Biochemist: The target is 30S ribosomal protein S25e from a Candidatus Bathyarchaeota archaeon, and the binder is an antibody Fv.

Target sequence: MSQGPREKKVGAIEIPDPNSKEVMGALKSMKAITPTAVAAQFNLKVSAAKKMLEELESQNKIKLEASSSNLKVYSLVSS

Starting design: VH: EVQLVESGGGLIQPGGSLRLSCVVSGFDVSKHGMSWIRQAPGKGLEWVSVILTSGSIYYADSVKGRFTISRDSSQNTLYLQMNSLRAEDTAVYYCARIGQGFDAWGQGTLVTVSS VL: DIQMTQSPSPLSASVGDRVTITCQASQDVFPFLNWYQQKPGKAPKLLIHDAKKLQAGVPSRFSGSGSGTDFTFTISSLQPEDIATYYCQQTFSTGSTFGGGTKVEIK

In silico complex, binder last:
């Protein structure tokens, strides 16, 4: 398993394309879509996860179900 | 009542430029995604460009670098600046509002690019 | 680019027939597929969004189904006013694409 300690940081972790099937597949498997859950899933800062979700909302792919000052919960617009 | 009215179409030679306008009423052009779609005579629908509420803008590969989408909230108008026009850009151009699909359309404006 | 293949095109049917149009995407578009009707000389009209959700005011004889790559649009009992061209549209990618259209004619 020793890939050399450098393997995991050789490439910077890229922010995934919010419009990729990888992102949509992950969101489809979530019971509740939150910035924290997305950040954990894709190893992102929460701020990047928030931007990803805002972009998807602007595209009408997710909808806001609940919101408070520091929490937004989304669902897919699919049935 | 929601209305979208396109204008600015006409006959132009290849290499020329036109600016299309889409004046909307019944909603704020900045509060919805907006798109341009075209239809060549006797052909199907082809998506051209979109501007989202986030400010993100996307273009079809066939028009990238030649066309620019924009909007002006004070005039409630969507624009398409078309440069370096080609014969294959000949089409009726529609503007459309993005809701849960393209749920409101104008009646279109004809652009003819002919030498 | 995501390619959308519609079939059949064209389609002839009798009044009262069940009409089925299919749309196949070159890759998974999840449920992000819409159906439009376009009558000659008119702008397209949205009938169904997100694969199966009927727009308000659209008659219940129209329906949609499917997800992923294979989608179906159905007119349960064809009416004379349903003569039109029908288009599918994927909206999963930011470069949304339309199918080639299916012209429905009454024989």
């Amino acid at each position: 398993m020793s890939q050399g300690p450098r393997e995991k940081k050789v490439g910077a972790i890229e922010i995934p394309d919010p419009n990729s099937k990888e992102v949509m597949g992950a969101l489809k498997s979530m019971k509740a879509i939150t910035p924290t859950a997305v950040a954990a899933q894709f190893n992102l800062k929460v701020s990047a996860a928030k931007k990803m979700l805002e972009e998807l909302e602007s595209q009408n792919k997710i909808k806001l179900e609940a919101s408070s000052s520091n929490l937004k919960v989304y669902s897919l617009v699919s049935s | 009542e929601v209305q979208l009215v396109e204008s600015g179409g006409g006959l132009i030679q290849p290499g020329g430029s036109l600016r299309l306008s889409c004046v909307v009423s019944g909603f704020d052009v900045s509060k919805h995604g907006m798109s341009w779609i075209r239809q060549a005579p006797g052909k199907g629908l082809e998506w051209v460009s979109v501007i989202l509420t986030s400010g993100s803008i996307y273009y079809a590969d066939s028009v990238k670098g030649r066309f620019t989408i924009s909007r002006d909230s004070s005039q409630n108008t969507l624009y398409l600046q078309m440069n370096s026009l080609r014969a294959e850009d000949t089409a009726v151009y529609y503007c459309a509002r993005i809701g849960q699909g393209f749920d409101a359309w104008g009646q279109g404006t004809l652009v003819t690019v002919s030498s | 680019d995501i390619q959308m293949t519609q079939s059949p095109s064209p389609l002839s049917a009798s009044v009262g027939d069940r009409v089925t149009i299919t749309c196949q995407a070159s890759q998974d578009v999840f449920p992000f597929l819409n159906w439009y009707q376009q009558k000659p000389g008119k702008a397209p009209k949205l009938l169904i969004h997100d694969a199966k959700k009927l727009q308000a005011g659209v008659p219940s004889r129209f329906s949609g189904s499917g997800s992923g790559t294979d989608f179906t649009f159905t007119i349960s009992s064809l009416q004379p006013e349903d003569i039109a061209t029908y288009y599918c549209q994927q909206t999963f990618s930011t470069g949304s694409t339309f199918g080639g259209g299916t012209k429905v004619e009454i024989k």

How does it sit?

Structural biologist: All the structures, and all the verdicts on whether binding rises, falls or holds, are computed rather than measured. Numbering is sequential along each chain, heavy (HC) and light (LC).

HC Ser54, Ser56 and Tyr58 hydrogen-bond to the target's helical Glu55. Nearby, HC Leu52 rests on target Gln59, and HC Gly99 makes a backbone hydrogen bond to target Asn60. LC Phe30, Phe32 and Phe92 surround Met24 on another target helix, with Phe32 and Phe92 also reaching target Lys61. LC Pro31, Lys53 and Thr94 meet the flanking target loops.

Biochemist: Does LC Ser93Asp, in CDR-L3, improve binding, or is it a liability?

Structural biologist: Neither; it is predicted to be neutral. Serine only grazes target Lys61, and so does aspartate, so the added charge apparently finds no useful salt bridge. The starting design remains the current lead.

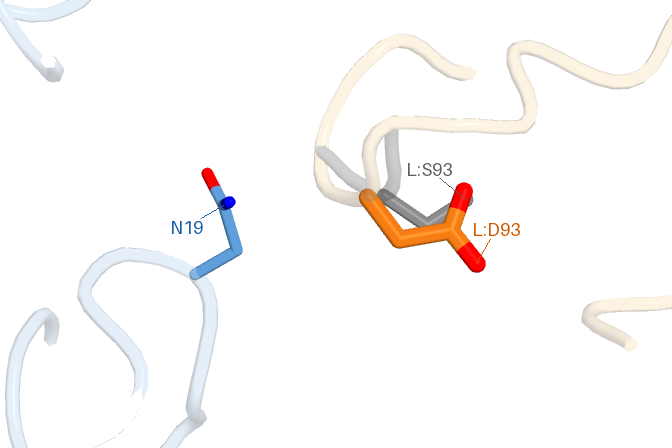
LC Ser93Asp near target Asn19, with the old side chain gray, the new one orange and target residues blue. Here and below, any dashes link polar atoms that lie close in one sampled model; only those that persist from model to model count as bonds in the text.

Biochemist: Would LC Phe92Ile, next door, likely compromise the hold on the target?

Structural biologist: Yes, the predicted hold weakens. Phenylalanine lies against target Ser20, Lys21 and Met24 and makes a backbone hydrogen bond to Lys61. The variant has no reliable pose, but a shorter, branched side chain probably cannot cover what the flat ring does.

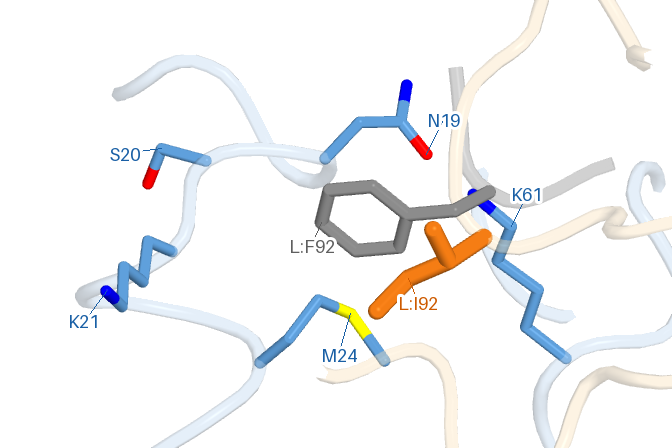
LC Phe92Ile with target Asn19, Ser20, Lys21, Met24 and Lys61.

Biochemist: If I drop LC Phe32Gln, in CDR-L1, from the panel, do I miss a better binder?

Structural biologist: No, drop it; predicted binding falls sharply. The ring sits against target Met24 and Lys61, and methionine and lysine's hydrocarbon stem both suit a nonpolar partner. A polar amide presumably serves them poorly, though the variant's placement is uncertain.

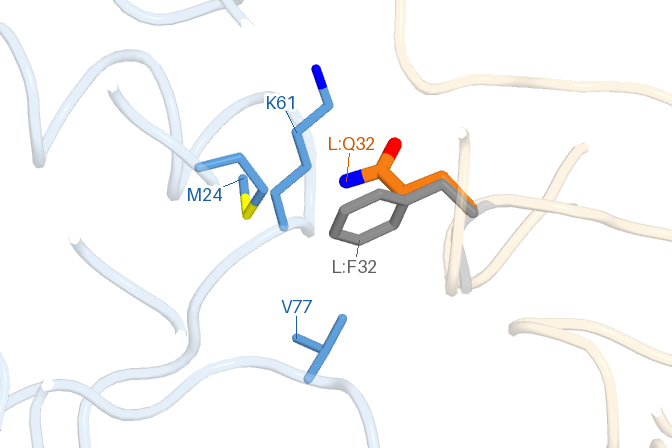
LC Phe32Gln laid onto the earlier design's pose, with target Met24, Lys61 and Val77.

Biochemist: Is the antibody a worse binder after HC Thr53Ser, in CDR-H2, than the current lead?

Structural biologist: No, it is expected to bind about the same. Either residue just brushes target Ser58, so threonine's methyl group seems dispensable. The lead is unchanged.

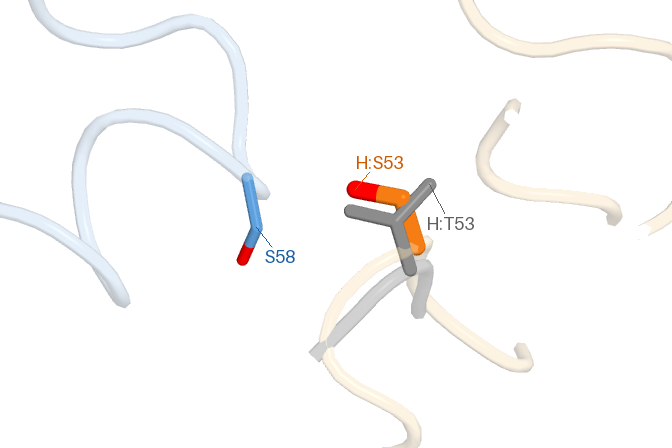
HC Thr53Ser beside target Ser58.

Biochemist: Back in CDR-L3, is LC Phe92Trp an improvement or a liability?

Structural biologist: A large predicted liability. No dependable pose emerges to show what replaces phenylalanine's contacts around target Lys21 and Met24. Since both the smaller isoleucine and the larger tryptophan do worse, I infer that shape matters here beyond hydrophobicity.

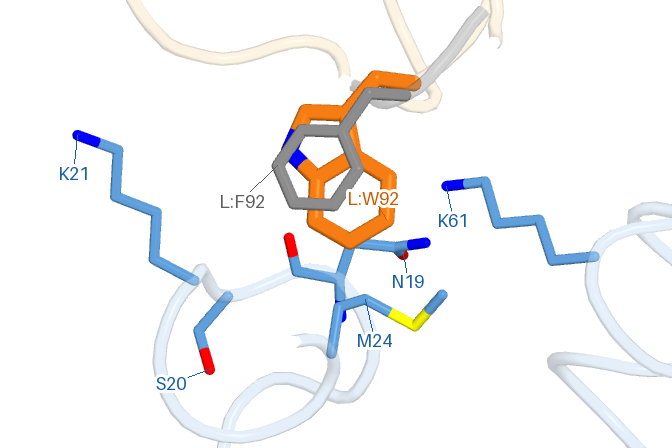
LC Phe92Trp with target Asn19, Ser20, Lys21, Met24 and Lys61.

Biochemist: Is LC Ser93Trp likely to loosen the antibody's grip?

Structural biologist: Yes, the prediction is much weaker binding. Serine hardly touches target Lys61, and the tryptophan variant cannot be placed with confidence. Aspartate is tolerated, so bulk may be the trouble, perhaps disturbing neighboring LC Phe92.

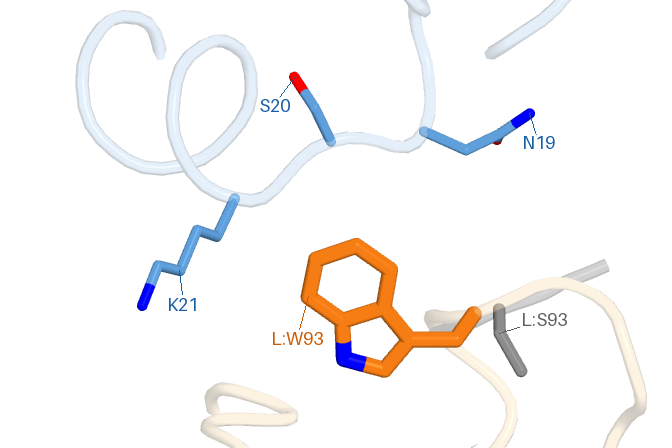
LC Ser93Trp laid onto the earlier design's pose, with target Asn19, Ser20 and Lys21.

Biochemist: Would leaving out HC Ser54Tyr, in CDR-H2, mean missing a better binder?

Structural biologist: No, computed binding declines. Serine's short side chain suits its hydrogen bond to target Glu55. Tyrosine carries its hydroxyl much farther out and may crowd the helix, though its pose is too uncertain to confirm that.

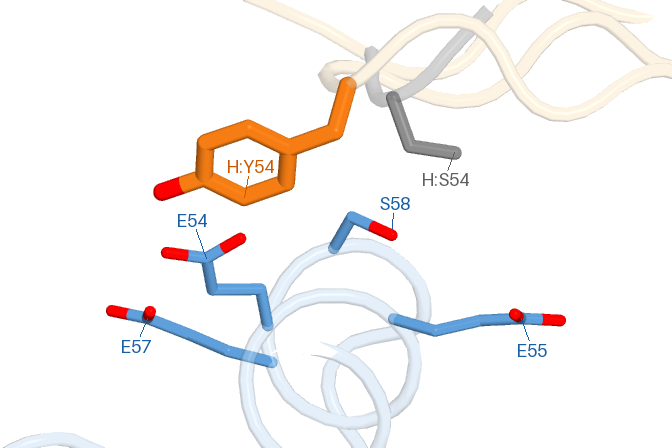
HC Ser54Tyr with target Glu54, Glu55, Glu57 and Ser58.

Biochemist: Does HC Ile98Val, in CDR-H3, leave us with a worse binder than the current lead?

Structural biologist: No, it is predicted to bind better, and it becomes the current lead. Both residues only skim target Asn60, so the direct contact doesn't explain it. Elsewhere, HC Ser54 gains a hydrogen bond to target Ser58, and LC Thr91 a backbone one to target Lys61. The smaller side chain may let the loops settle differently.

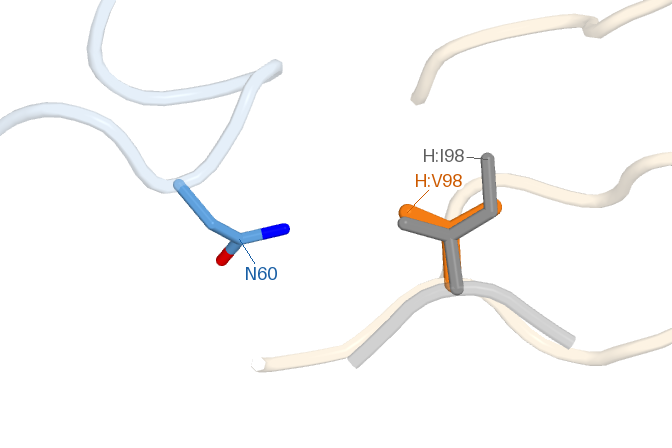
HC Ile98Val beside target Asn60.

Biochemist: On that lead, does LC Asp28Asn, in CDR-L1, help or harm binding?

Structural biologist: It is predicted to harm it badly. Aspartate makes only glancing contact with target Lys21, and the variant yields no trustworthy pose. Asparagine is similar in size but neutral, so lost attraction to that lysine is plausible, as is a change in the loop's shape.

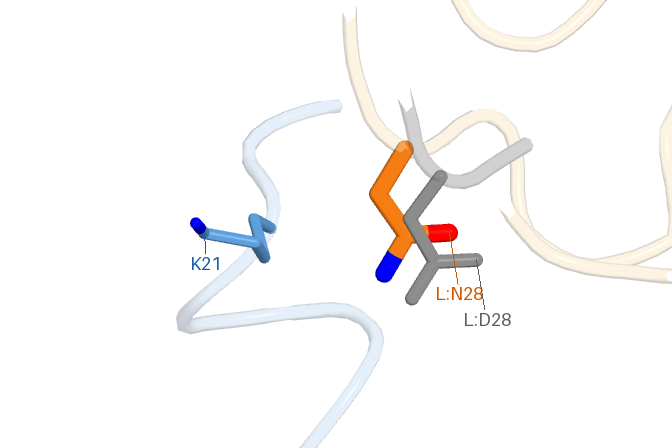
LC Asp28Asn beside target Lys21.

Biochemist: Would HC Leu52Tyr, in CDR-H2, likely compromise the hold?

Structural biologist: Unlikely; the modelled hold tightens greatly, making this the current lead. Leucine rests on target Gln59, while tyrosine spans both Ser58 and Gln59. A broad ring with a polar tip plausibly suits this polar helix surface.

HC Gln100 also comes to rest on target Val77, and the backbone hydrogen bond from LC Thr91 to target Lys61 gives way to one from LC Ser93. HC Tyr58 and Gly99 lose their bonds to target Glu55 and Asn60, so those appear expendable.

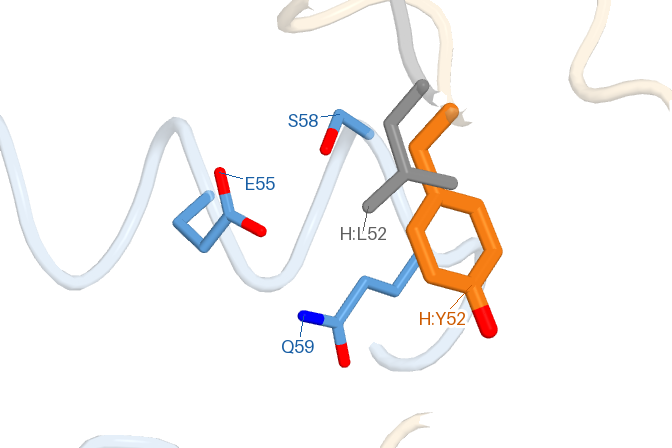
HC Leu52Tyr with target Glu55, Ser58 and Gln59.

Biochemist: Suppose I drop the pair HC Tyr52Trp and HC Gly99Asn. Am I missing a better binder?

Structural biologist: No, predicted binding drops steeply. Tryptophan keeps target Gln59 but loses Ser58. In CDR-H3, glycine lightly touches target Asn60, whereas asparagine finds no lasting contact, and HC Gln100 leaves target Val77. The larger ring may fit poorly, or the loop may need glycine's flexibility; this trial cannot separate them.

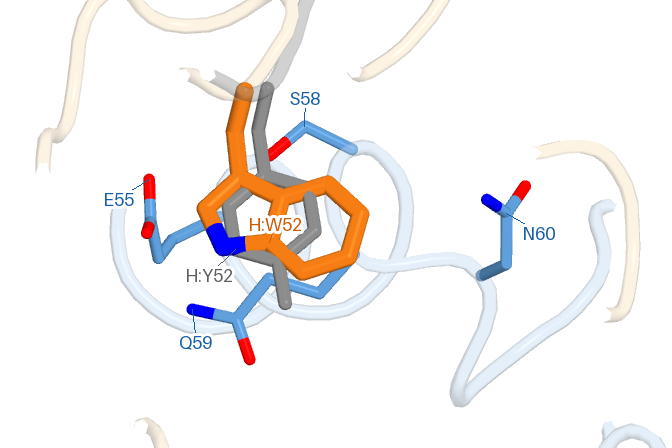
HC Tyr52Trp with target Glu55, Ser58, Gln59 and Asn60.

Biochemist: With HC Thr53Ser and LC Gly95Val together, is binding worse than the current lead's?

Structural biologist: No, it is predicted to be better, and both mutations carry forward. The contacts don't show why. HC position 53 still only brushes target Ser58, and LC position 95, in CDR-L3, has no steady contact before or after. HC Tyr52 even loses target Ser58, and LC Ser93 its bond to target Lys61. Valine might stiffen its loop, but Thr53Ser's neutral result comes from an earlier lead, so neither mutation gets sole credit.

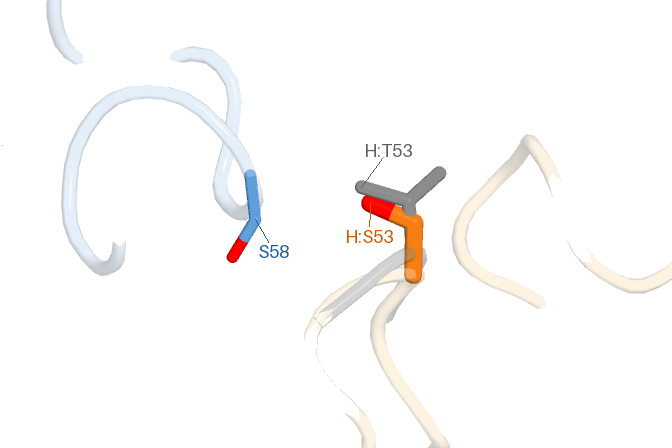
HC Thr53Ser next to target Ser58.

Biochemist: Is HC Tyr52Thr a gain or a liability?

Structural biologist: A severe liability, by prediction. Tyrosine lies on target Gln59, while threonine contacts Ser58 instead. That suggests a hydroxyl alone is not enough, and that covering Gln59 matters.

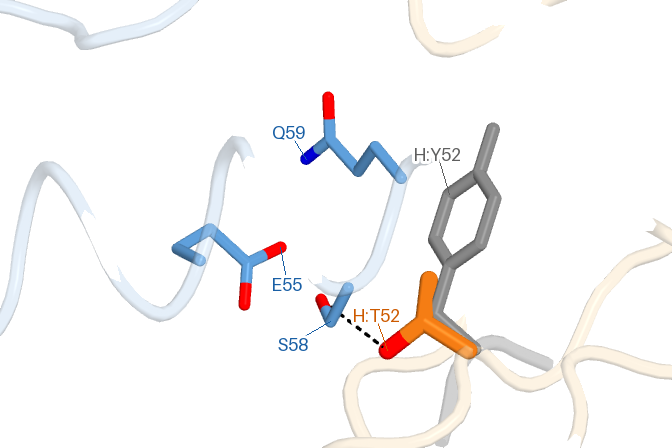
HC Tyr52Thr with target Glu55, Ser58 and Gln59.

Biochemist: Would HC Ser56Asp, in the same loop, put the hold at risk?

Structural biologist: Yes, it is expected to weaken greatly. Serine hydrogen-bonds to target Glu55. The variant's pose is unresolved, but aspartate would probably swap a hydrogen-bond donor for a negative charge that repels the glutamate.

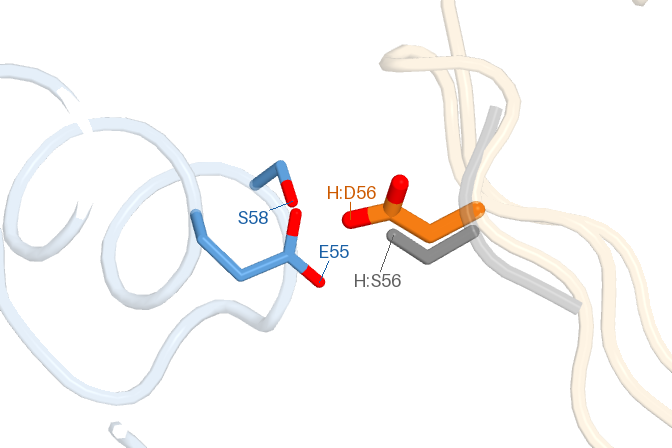
HC Ser56Asp laid onto the earlier design's pose, with target Glu55 and Ser58.

Biochemist: Would omitting the combination of HC Ser54Gly and LC Phe32Leu cost me a better binder?

Structural biologist: No, its computed binding is far weaker. Glycine gives up serine's hydrogen bonds to target Glu55 and Ser58, barely reaching the latter. Leucine keeps target Lys61 but loses the ring's contacts with Met24 and Val77. Both patches suffer, so the blame cannot be apportioned.

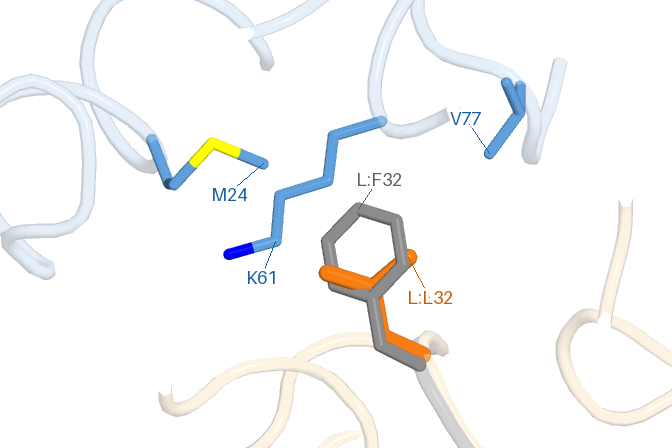
LC Phe32Leu with target Met24, Lys61 and Val77.

Biochemist: Which design comes out best overall?

Structural biologist: The one carrying HC Leu52Tyr, HC Thr53Ser, HC Ile98Val and LC Gly95Val. It is predicted to bind far better than the start, with a confidently modelled interface.

Final design: VH: EVQLVESGGGLIQPGGSLRLSCVVSGFDVSKHGMSWIRQAPGKGLEWVSVIYSSGSIYYADSVKGRFTISRDSSQNTLYLQMNSLRAEDTAVYYCARVGQGFDAWGQGTLVTVSS VL: DIQMTQSPSPLSASVGDRVTITCQASQDVFPFLNWYQQKPGKAPKLLIHDAKKLQAGVPSRFSGSGSGTDFTFTISSLQPEDIATYYCQQTFSTVSTFGGGTKVEIK

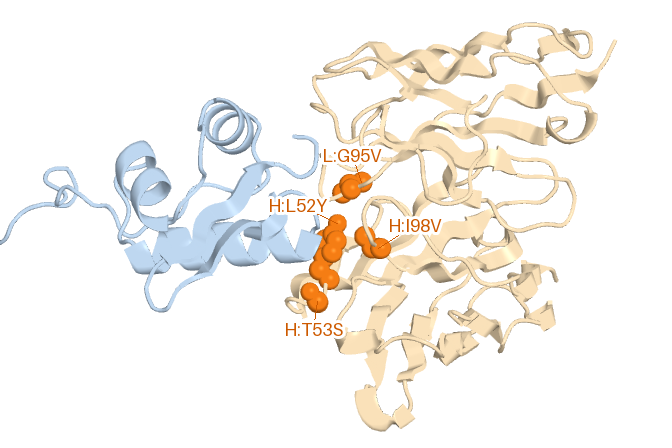
The whole final complex, with the target pale blue, the binder pale orange and side chains that differ from the start as orange spheres.

Biochemist: So what does this target want from a binder?

Structural biologist: The predictions favor two patches. Target Lys21, Met24 and Lys61 take aromatic packing, with phenylalanine preferred at LC 32 and 92 over the alternatives tried. LC Phe30, Pro31 and Thr94 extend that surface, though they are untested. Target Glu55, Ser58 and Gln59 favor small hydrogen-bond donors at HC 54 and 56, with tyrosine at HC 52. Around these patches, the predictions favor aspartate at LC 28, valine at HC 98, and HC Ser53 paired with LC Val95.

They argue against negative charge facing target Glu55, bulky rings at HC 54 or LC 93, threonine at HC 52, a polar amide at LC 32, and resizing the ring at LC 92.